Scientist: The target is a C-type lectin domain-containing protein from Percomorphaceae: AFCVYLFYLLKTCPDGWKRFESTCYLVSVETASWERGWQDCTSRGADLVIVDRAEEQTFLTIILEQDTWIGLTDRDQEGSWKWSDGTPLTLATGQPDNGGGHPQIGEEDCATSSPYRGTGKNWNDLPCDASKPWICEKNAN

The starting nanobody, numbered sequentially along its chain, is: QLQLVESGGGLVQAGGSMRLSCAASRNIANGIMGWHRQAPGKQRELVAKILLGVADYADSVKGRFTISRDNTKNTVYLQMNSLKVEDTAVYYCAAQLDGERGTYWGQGTQVTVSS

A model of the two together, with the target as the first chain:
């Protein structure tokens, strides 16, 4: 436990990125489509955020000021939501959800993480060409 | 309605420590709780906020201030260490509650850091 804690203290994030545990996060200054956000994160050696823990979702909720693109989309197959790393969205015990399920709205949807709204709804489905900020993640070094 | 009452402010020497408390009149367990401050002639700024044990801090206070909460007492704390004259301000407690829109604010408590 002590060695693991010290190891986390030695890892850093690039200037302008926020750290949560072993991961660095960058919220974009500009707004654009989901694909532009994906391209930007990729160009930085990062990914659009993949939310796989409740604590990570809590962190996003507390730091975001508006709906912000995350790495979740059903563009490849309507109704079949996948993270940007290709893994499917699951509603397992202890995983983040969208208030007991995930909404399906429209045909080519991408997901934002919502700022705190007091409802337990973490994500919102929007057309992928909507103009929103995005959030990138990568491992701390 | 929610009432927030700050306490613990006062005069402190630079380099010293102080702990602020914010007592809430209702359950705050699932809400975002925060501290803001307003120095003379400046706009109110976020200092720290906490949701479900996850905290975020302004860069100017990171490493010196710690936000915490005791849900059994409906109370939020701000531990301020290594205080600087620049930390002089009125400190306000803020809450955004589950199921409610808008932000609740306390009346503020003065913190004065003397050199």
């Amino acid at each position: 436990a002590f060695c693991v804690y010290l190891f986390y203290l030695l890892k850093t994030c690039p200037d302008g990125w926020k750290r949560f545990e072993s991961t660095c996060y960058l919220v974009s200054v500009e707004t654009a489509s989901w694909e532009r956000g994906w391209q930007d994160c990729t160009s930085r050696g990062a990914d659009l955020v993949i939310v796989d823990r409740a604590e990570e979702q809590t962190f996003l909720t507390i730091i975001l000021e508006q709906d912000t693109w995350i790495g979740l989309t059903d563009r490849d197959q309507e109704g079949s939501w996948k993270w940007s790393d290709g893994t499917p969205l699951t509603l397992a015990t202890g995983q983040p959800d969208n208030g007991g399920g995930h909404p399906q709205i429209g045909e080519e949807d991408c997901a934002t993480s919502s700022p705190y709204r007091g409802t337990g709804k973490n994500w919102n489905d929007l057309p992928c060409d909507a103009s929103k900020p995005w959030i990138c993640e990568k491992n701390a070094n | 309605q929610l009432q927030l009452v700050e306490s613990g402010g006062g005069l402190v020497q630079a380099g010293g420590s102080m702990r602020l408390s914010c007592a809430a009149s209702r359950n705050i367990a699932n809400g975002i709780m925060g501290w803001h401050r307003q120095a003379p002639g400046k706009q109110r700024e976020l200092v720290a906020k906490i949701l479900l044990g996850v905290a975020d801090y302004a860069d100017s206070v990171k490493g010196r201030f710690t936000i915490s909460r005791d849900n059994t007492k409906n109370t939020v704390y701000l531990q301020m260490n290594s205080l600087k004259v620049e930390d002089t301000a009125v400190y306000y407690c803020a809450a955004q509650l589950d199921g409610e829109r808008g932000t609740y604010w306390g009346q503020g408590t003065q913190v004065t850091v003397s050199s």

Colleague: All the structures and binding outcomes here are computed rather than measured.

Scientist: Were the binder to carry Gln96Phe+Asp98Lys in CDR3, how would it fare against the starting baseline?

Colleague: Likely far worse. In the baseline, Gln96 rests against target Tyr116, while Asp98 makes a backbone hydrogen bond to that tyrosine and touches target Gly118. The variant has no reliable placement. This target loop may dislike the added ring, the reversed charge, or both.

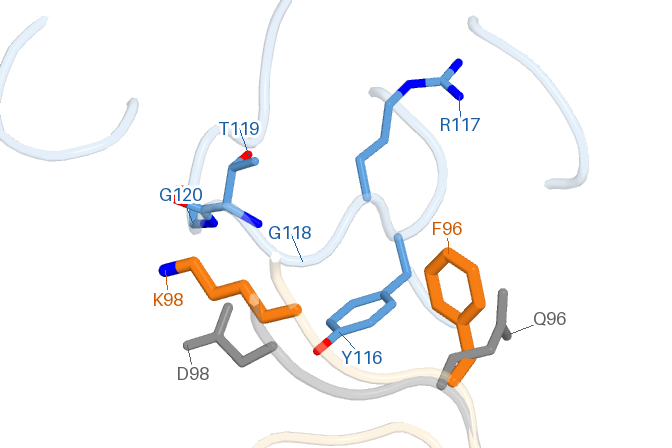
Gln96Phe+Asp98Lys near target Tyr116 to Gly120, with old side chains gray, new ones orange and target residues blue. Dashes in these pictures mark polar contacts in a single prediction; the discussion ignores those that don't recur across predictions.

Scientist: Quick check on Ile32Leu+Leu97Val: gain, loss, or wash?

Colleague: A predicted gain, so this becomes the baseline. In CDR1, Leu32 keeps isoleucine's contact with target Tyr116 and also reaches Ile62 on the target helix. CDR3 position 97 only grazes Tyr116 either way. Binder Val54 now meets Ile62 too, and Gln96 and Asp98 add hydrogen bonds to Tyr116. Leucine's different branching may seat the binder better, though neither edit is isolated.

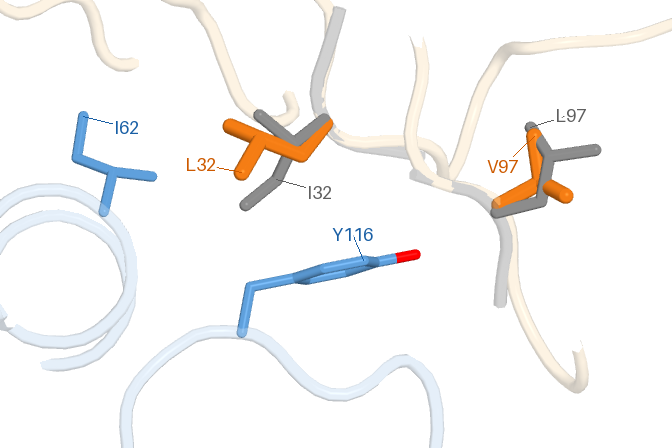
Ile32Leu+Leu97Val beside target Ile62 and Tyr116.

Scientist: Is Gly31Lys+Leu51Thr worth pursuing for binding?

Colleague: No, it is predicted to bind far worse. CDR1's Gly31 only brushes target Tyr116, but CDR2's Leu51 bridges that ring and the target helix at Thr58, Thr61 and Ile62. No convincing complex emerges, perhaps because threonine is too short and polar for that span.

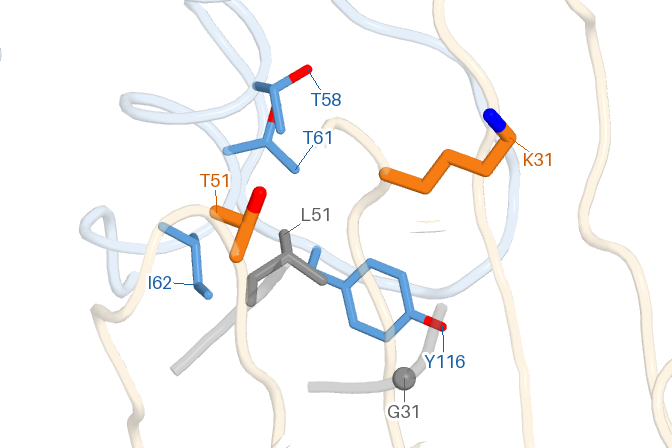
Gly31Lys+Leu51Thr with target Thr58, Thr61, Ile62 and Tyr116.

Scientist: Does Lys49Trp+Gly99Pro hold the target more tightly?

Colleague: Seemingly not; its modelled grip loosens greatly, leaving no dependable pose. CDR2's Lys49 lies against target Ile62 and hydrogen-bonds to its backbone, while CDR3's Gly99 pairs backbones with target Gly118. Tryptophan could crowd the first site, and proline, rigid and lacking an amide hydrogen, could disrupt the second.

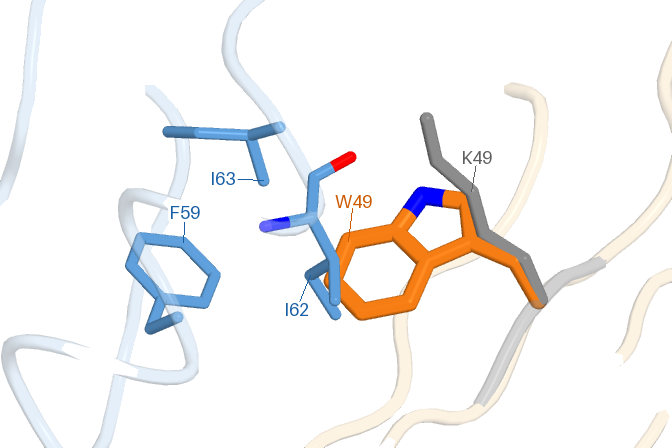
Lys49Trp near target Phe59, Ile62 and Ile63.

Scientist: How would Gln96Leu+Asp98Ser fare against the baseline?

Colleague: Likely worse. Both original residues hydrogen-bond to target Tyr116. The variant sits differently, with Leu96 against target Thr58, Thr61, Ile62 and Tyr116, and Ser98 skimming Phe20, Phe59 and Ile62. The new hydrophobic contacts apparently don't make up for losing the old arrangement.

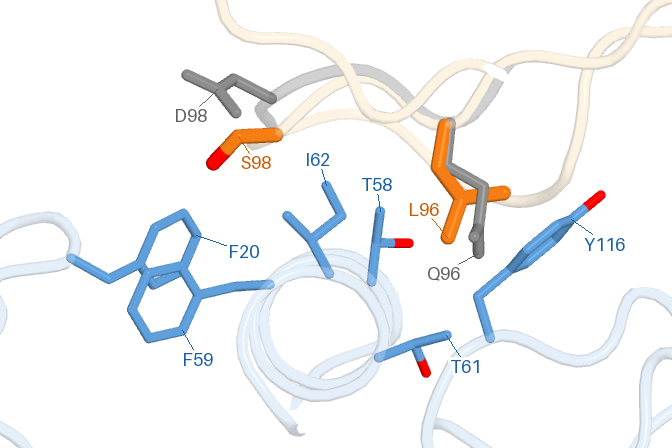
Gln96Leu+Asp98Ser near target Phe20, Thr58, Ile62 and Tyr116, with the old binder laid onto the new pose.

Scientist: Val54Leu+Tyr57Trp, both in CDR2: gain, loss, or wash?

Colleague: A large predicted loss, with no trustworthy placement. Val54 nestles among target Phe20, Thr58, Phe59 and Ile62, whereas Tyr57 hardly reaches target Lys18. Leucine keeps the hydrophobic character but may have the wrong shape; the tryptophan could also contribute.

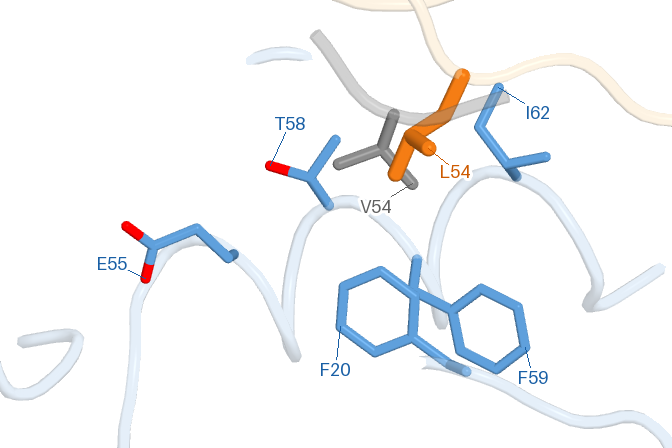
Val54Leu among target Phe20, Glu55, Thr58, Phe59 and Ile62.

Scientist: Is Leu32Val+Lys49Leu worth pursuing?

Colleague: No, expect much weaker binding. Leu32 touches target Ile62 and Tyr116, and Lys49 bonds to Ile62's backbone. The variant cannot be placed with confidence. Valine has less reach and leucine's side chain cannot hydrogen-bond, so either edit might loosen the hold on the helix.

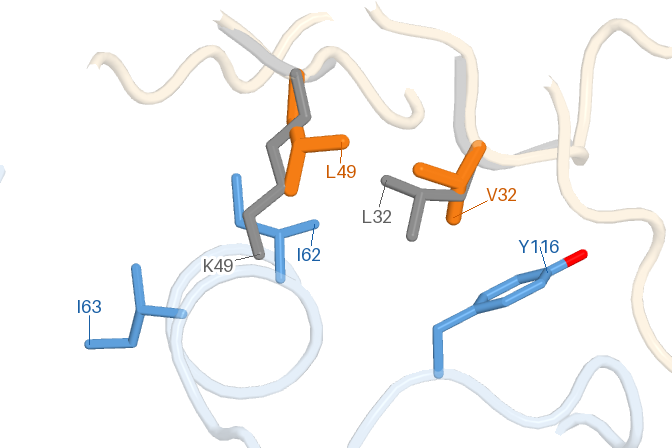
Leu32Val+Lys49Leu beside target Ile62, Ile63 and Tyr116.

Scientist: Does Tyr57Asp+Asp98Leu hold on more tightly?

Colleague: Seemingly not; its predicted grip is far weaker, and its pose uncertain. Tyr57 is marginal beside target Lys18, while Asp98 hydrogen-bonds to target Tyr116 through backbone and side chain. Leucine cannot make the side-chain bond, which may account for part of the loss.

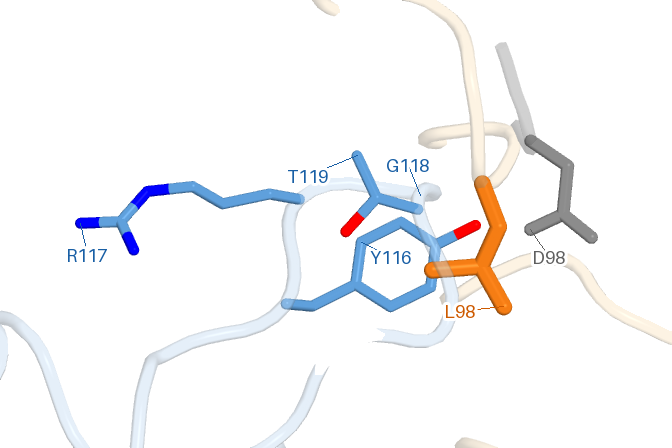
Asp98Leu alongside target Tyr116 to Thr119.

Scientist: Were the binder to carry Asp56Tyr+Val97Leu, how would it fare?

Colleague: Likely better, and both edits enter the baseline. In CDR2, Asp56 forms a salt bridge with target Lys18 and touches Ile62 and Ile63. Tyr56 gives up the bridge but lies against all three and Phe59, suggesting that a ring suits this largely hydrophobic patch. The restored Leu97 only skims target Tyr116 and Gly118. Elsewhere, binder Lys62 no longer sits near the like-charged Lys18, and Gln96 loses its backbone bond to Tyr116. The gain belongs to the pair.

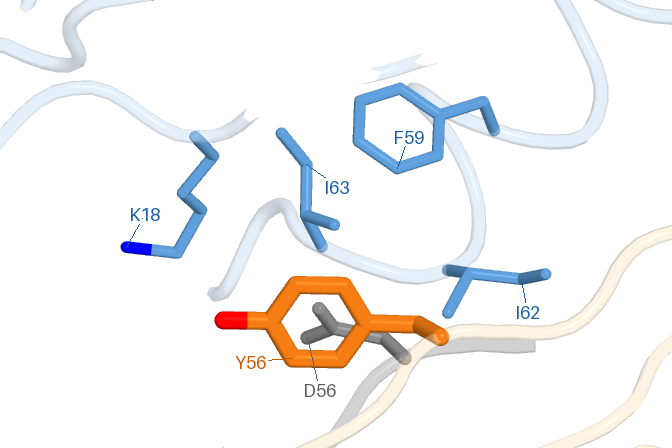
Asp56Tyr with target Lys18, Phe59, Ile62 and Ile63.

Scientist: Quick check on Gly31Pro+Leu51Ile: gain, loss, or wash?

Colleague: A heavy computed loss, without a credible pose. Leu51 spans the target helix and Tyr116; isoleucine is the same size but branches nearer the backbone, so it may fit poorly. Proline could also distort CDR1, even though Gly31 makes little contact.

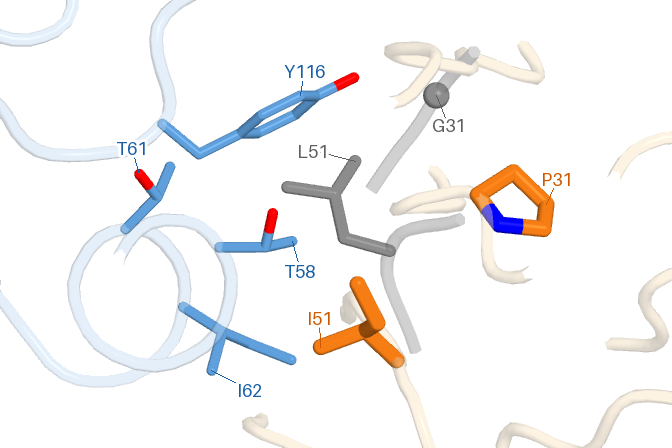
Gly31Pro+Leu51Ile near target Thr58, Thr61, Ile62 and Tyr116.

Scientist: Is Val54Trp+Leu97Val worth pursuing for binding?

Colleague: No, it is modelled as far worse, with no clear placement. Val54 fits against target Phe20, Glu55, Thr58, Phe59 and Ile62, where tryptophan probably lacks room. Binder position 97 is peripheral and holds valine in an earlier baseline, making it the weaker suspect.

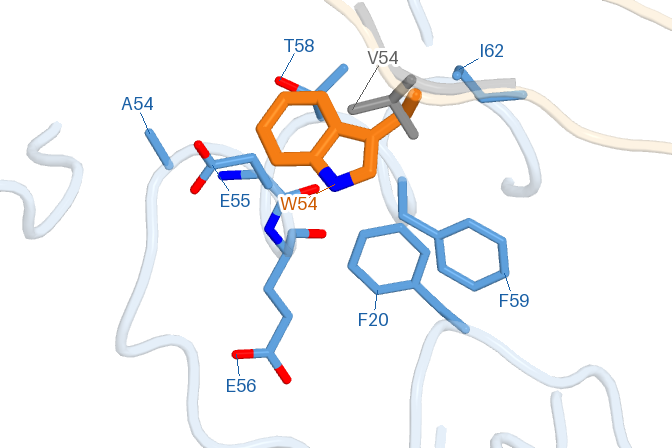
Val54Trp among target Phe20, Glu55, Thr58, Phe59 and Ile62.

Scientist: Does Leu32Tyr+Val54Ala grip more tightly?

Colleague: Seemingly not; predicted binding falls sharply and the pose is unresolved. Alanine would fill less of Val54's site around target Phe20 and Phe59, while tyrosine might crowd the spot where Leu32 meets target Tyr116. Position 54 may need a close fit, with smaller no safer than larger.

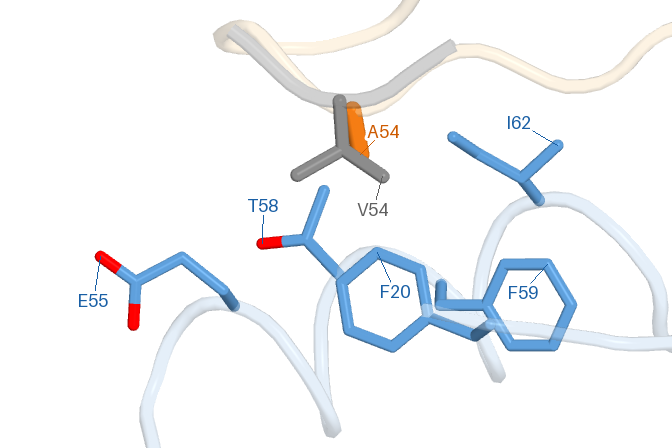
Val54Ala beside target Phe20, Glu55, Thr58, Phe59 and Ile62.

Scientist: How would Gly31Ile+Gly53Thr compare with the baseline?

Colleague: Likely better, so both are carried forward. The contacts don't explain it. Ile31 just grazes target Tyr116, as glycine does, and CDR2 position 53 has no consistent target contact either way. Binder Asp98 even loses its hydrogen bonds to Tyr116. Replacing flexible glycines might steady the loops, but that is conjecture.

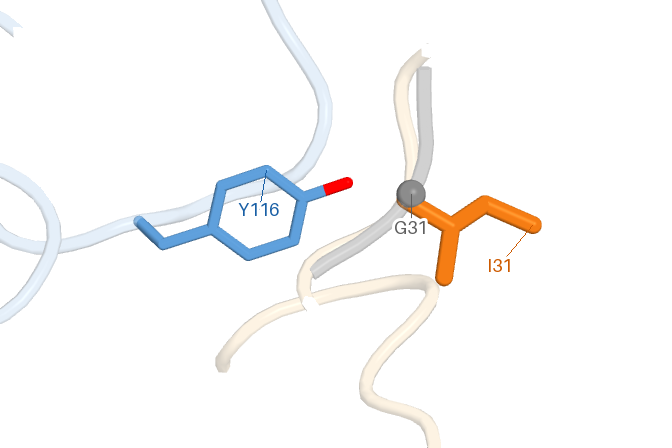
Gly31Ile beside target Tyr116.

Scientist: Leu51Met+Val54Met: gain, loss, or wash?

Colleague: A large predicted loss. Leu51 and Val54 both press on target Thr58 and Ile62, and with methionines no reliable complex forms. The longer, more flexible chains are still hydrophobic, which suggests that shape matters in at least one position.

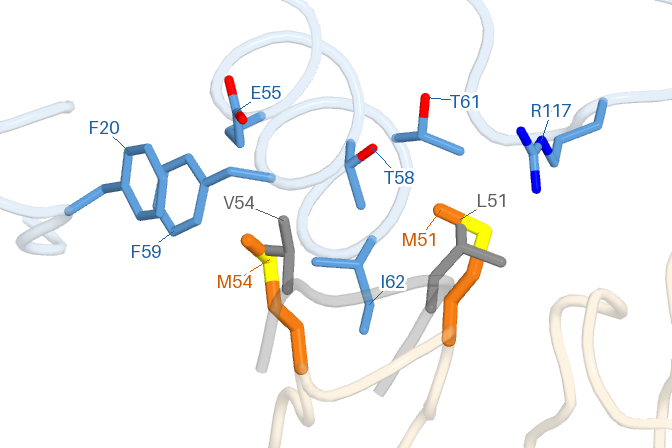
Leu51Met+Val54Met near target Phe20, Thr58, Phe59, Thr61 and Ile62.

Scientist: Is Ile31Leu+Lys49Asp worth pursuing?

Colleague: No, its expected binding is far worse, and its placement doubtful. Ile31 scarcely meets target Tyr116. Lys49 still lies against target Ile62, now without the hydrogen bond. Aspartate would replace a long, partly hydrocarbon chain with a short, negative one, plausibly a poor neighbour for isoleucine.

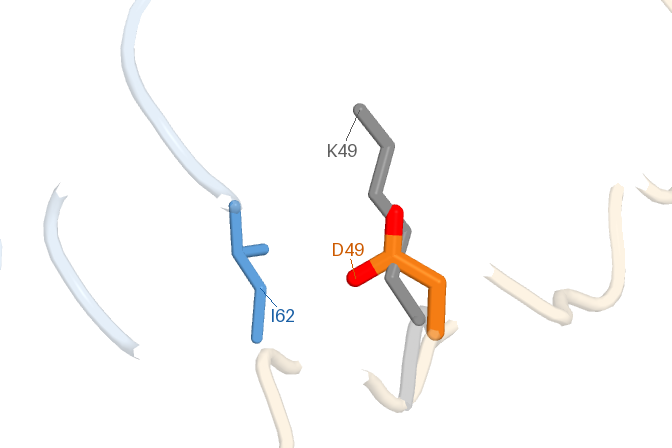
Lys49Asp beside target Ile62.

Scientist: Does Leu51Lys+Asp98Glu hold on more tightly?

Colleague: Seemingly not; the computed grip is much looser, with no settled pose. Lysine would bring a charge into Leu51's seat between target Ile62 and Tyr116. That seems the likelier cause, since Asp98 now only brushes target Arg117 and glutamate keeps its charge.

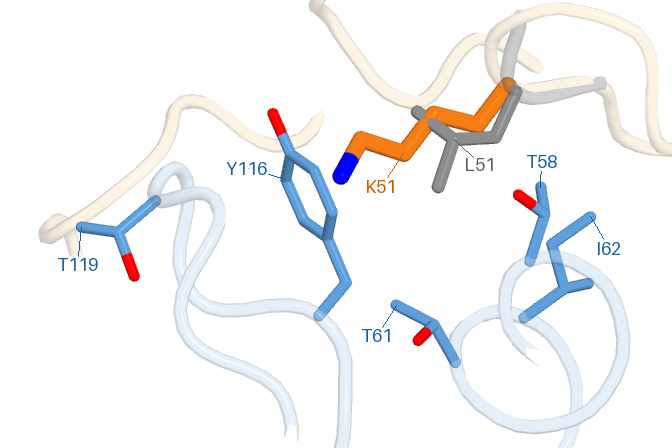
Leu51Lys with target Thr58, Thr61, Ile62 and Tyr116.

Scientist: Were the binder to carry Leu51Tyr+Val54His, how would it fare?

Colleague: Likely far worse. Two compact aliphatic side chains against the target helix become larger, more polar rings, and no convincing pose remains. They probably cannot reproduce the close fit around target Thr58 and Ile62.

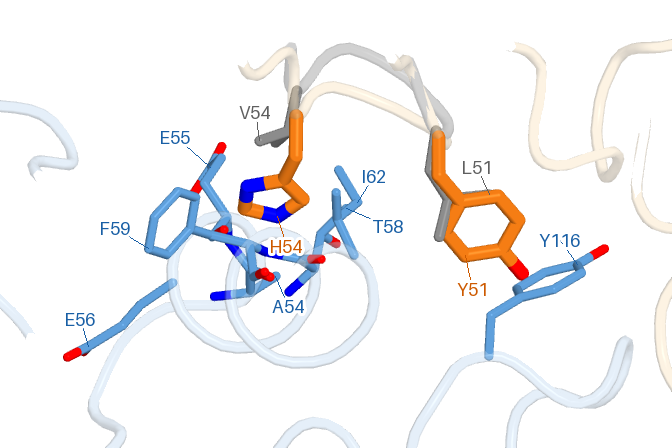
Leu51Tyr+Val54His near target Glu55, Thr58, Phe59, Ile62 and Tyr116.

Scientist: Quick check on Gln96Asn+Gly99Tyr: gain, loss, or wash?

Colleague: A predicted loss. Gln96 rests on target Tyr116 and hydrogen-bonds to its backbone, whereas the shorter Asn96 hardly reaches it. Tyr99 leans on target Arg117, which Gly99 only grazes, but that apparently doesn't compensate.

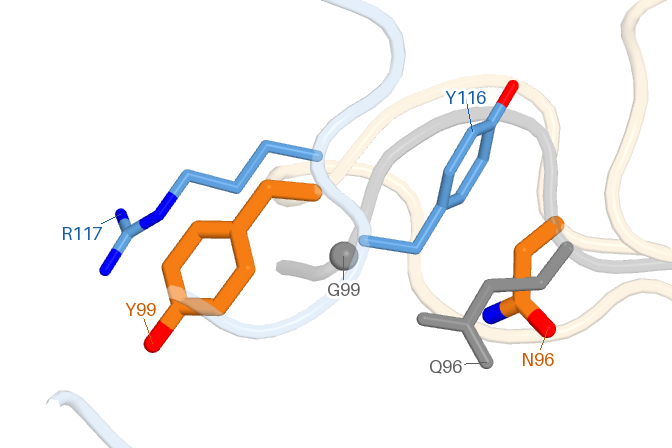
Gln96Asn+Gly99Tyr beside target Tyr116 and Arg117.

Scientist: Which design ranks best overall?

Colleague: The one carrying Gly31Ile+Ile32Leu+Gly53Thr+Asp56Tyr, with position 97 back at leucine. It is predicted to bind far better than the start, with moderate confidence in its interface: QLQLVESGGGLVQAGGSMRLSCAASRNIANILMGWHRQAPGKQRELVAKILLTVAYYADSVKGRFTISRDNTKNTVYLQMNSLKVEDTAVYYCAAQLDGERGTYWGQGTQVTVSS

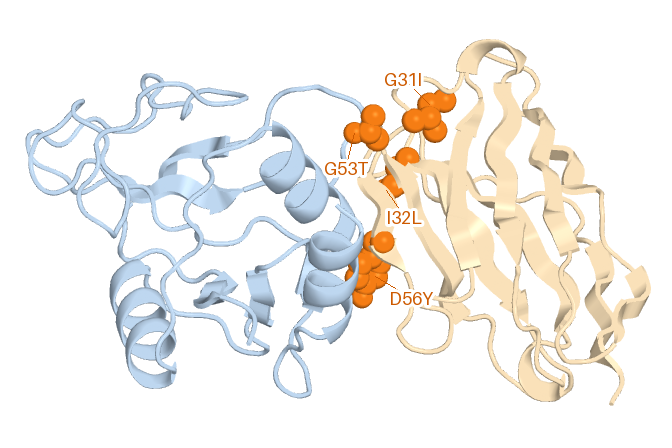
The whole final complex, target pale blue and binder pale orange, with side chains that differ from the start as orange spheres.

Scientist: So what does this target want from a binder?

Colleague: Since the edits come in pairs, single-position preferences are inferences. The predictions favor closely fitted hydrophobic contact from CDR2 along the target helix: Leu51 bridging to target Tyr116, Val54 beside target Phe20 and Phe59, the long Lys49 against target Ile62, and the Tyr56 ring over target Lys18, Ile62 and Ile63. Around target Tyr116, they favor the binder's Asn30 backbone hydrogen bond, leucine at 32, and glutamine's polar reach at 96. Binder Ile31 and Thr53 are favored together despite little contact.

They disfavor variants that change the size, branching or polarity of Leu51 or Val54, replace Lys49, Gln96 or Asp98, or put proline at 31 or 99. Even a swap between similar hydrophobic residues deserves caution where the binder meets the helix.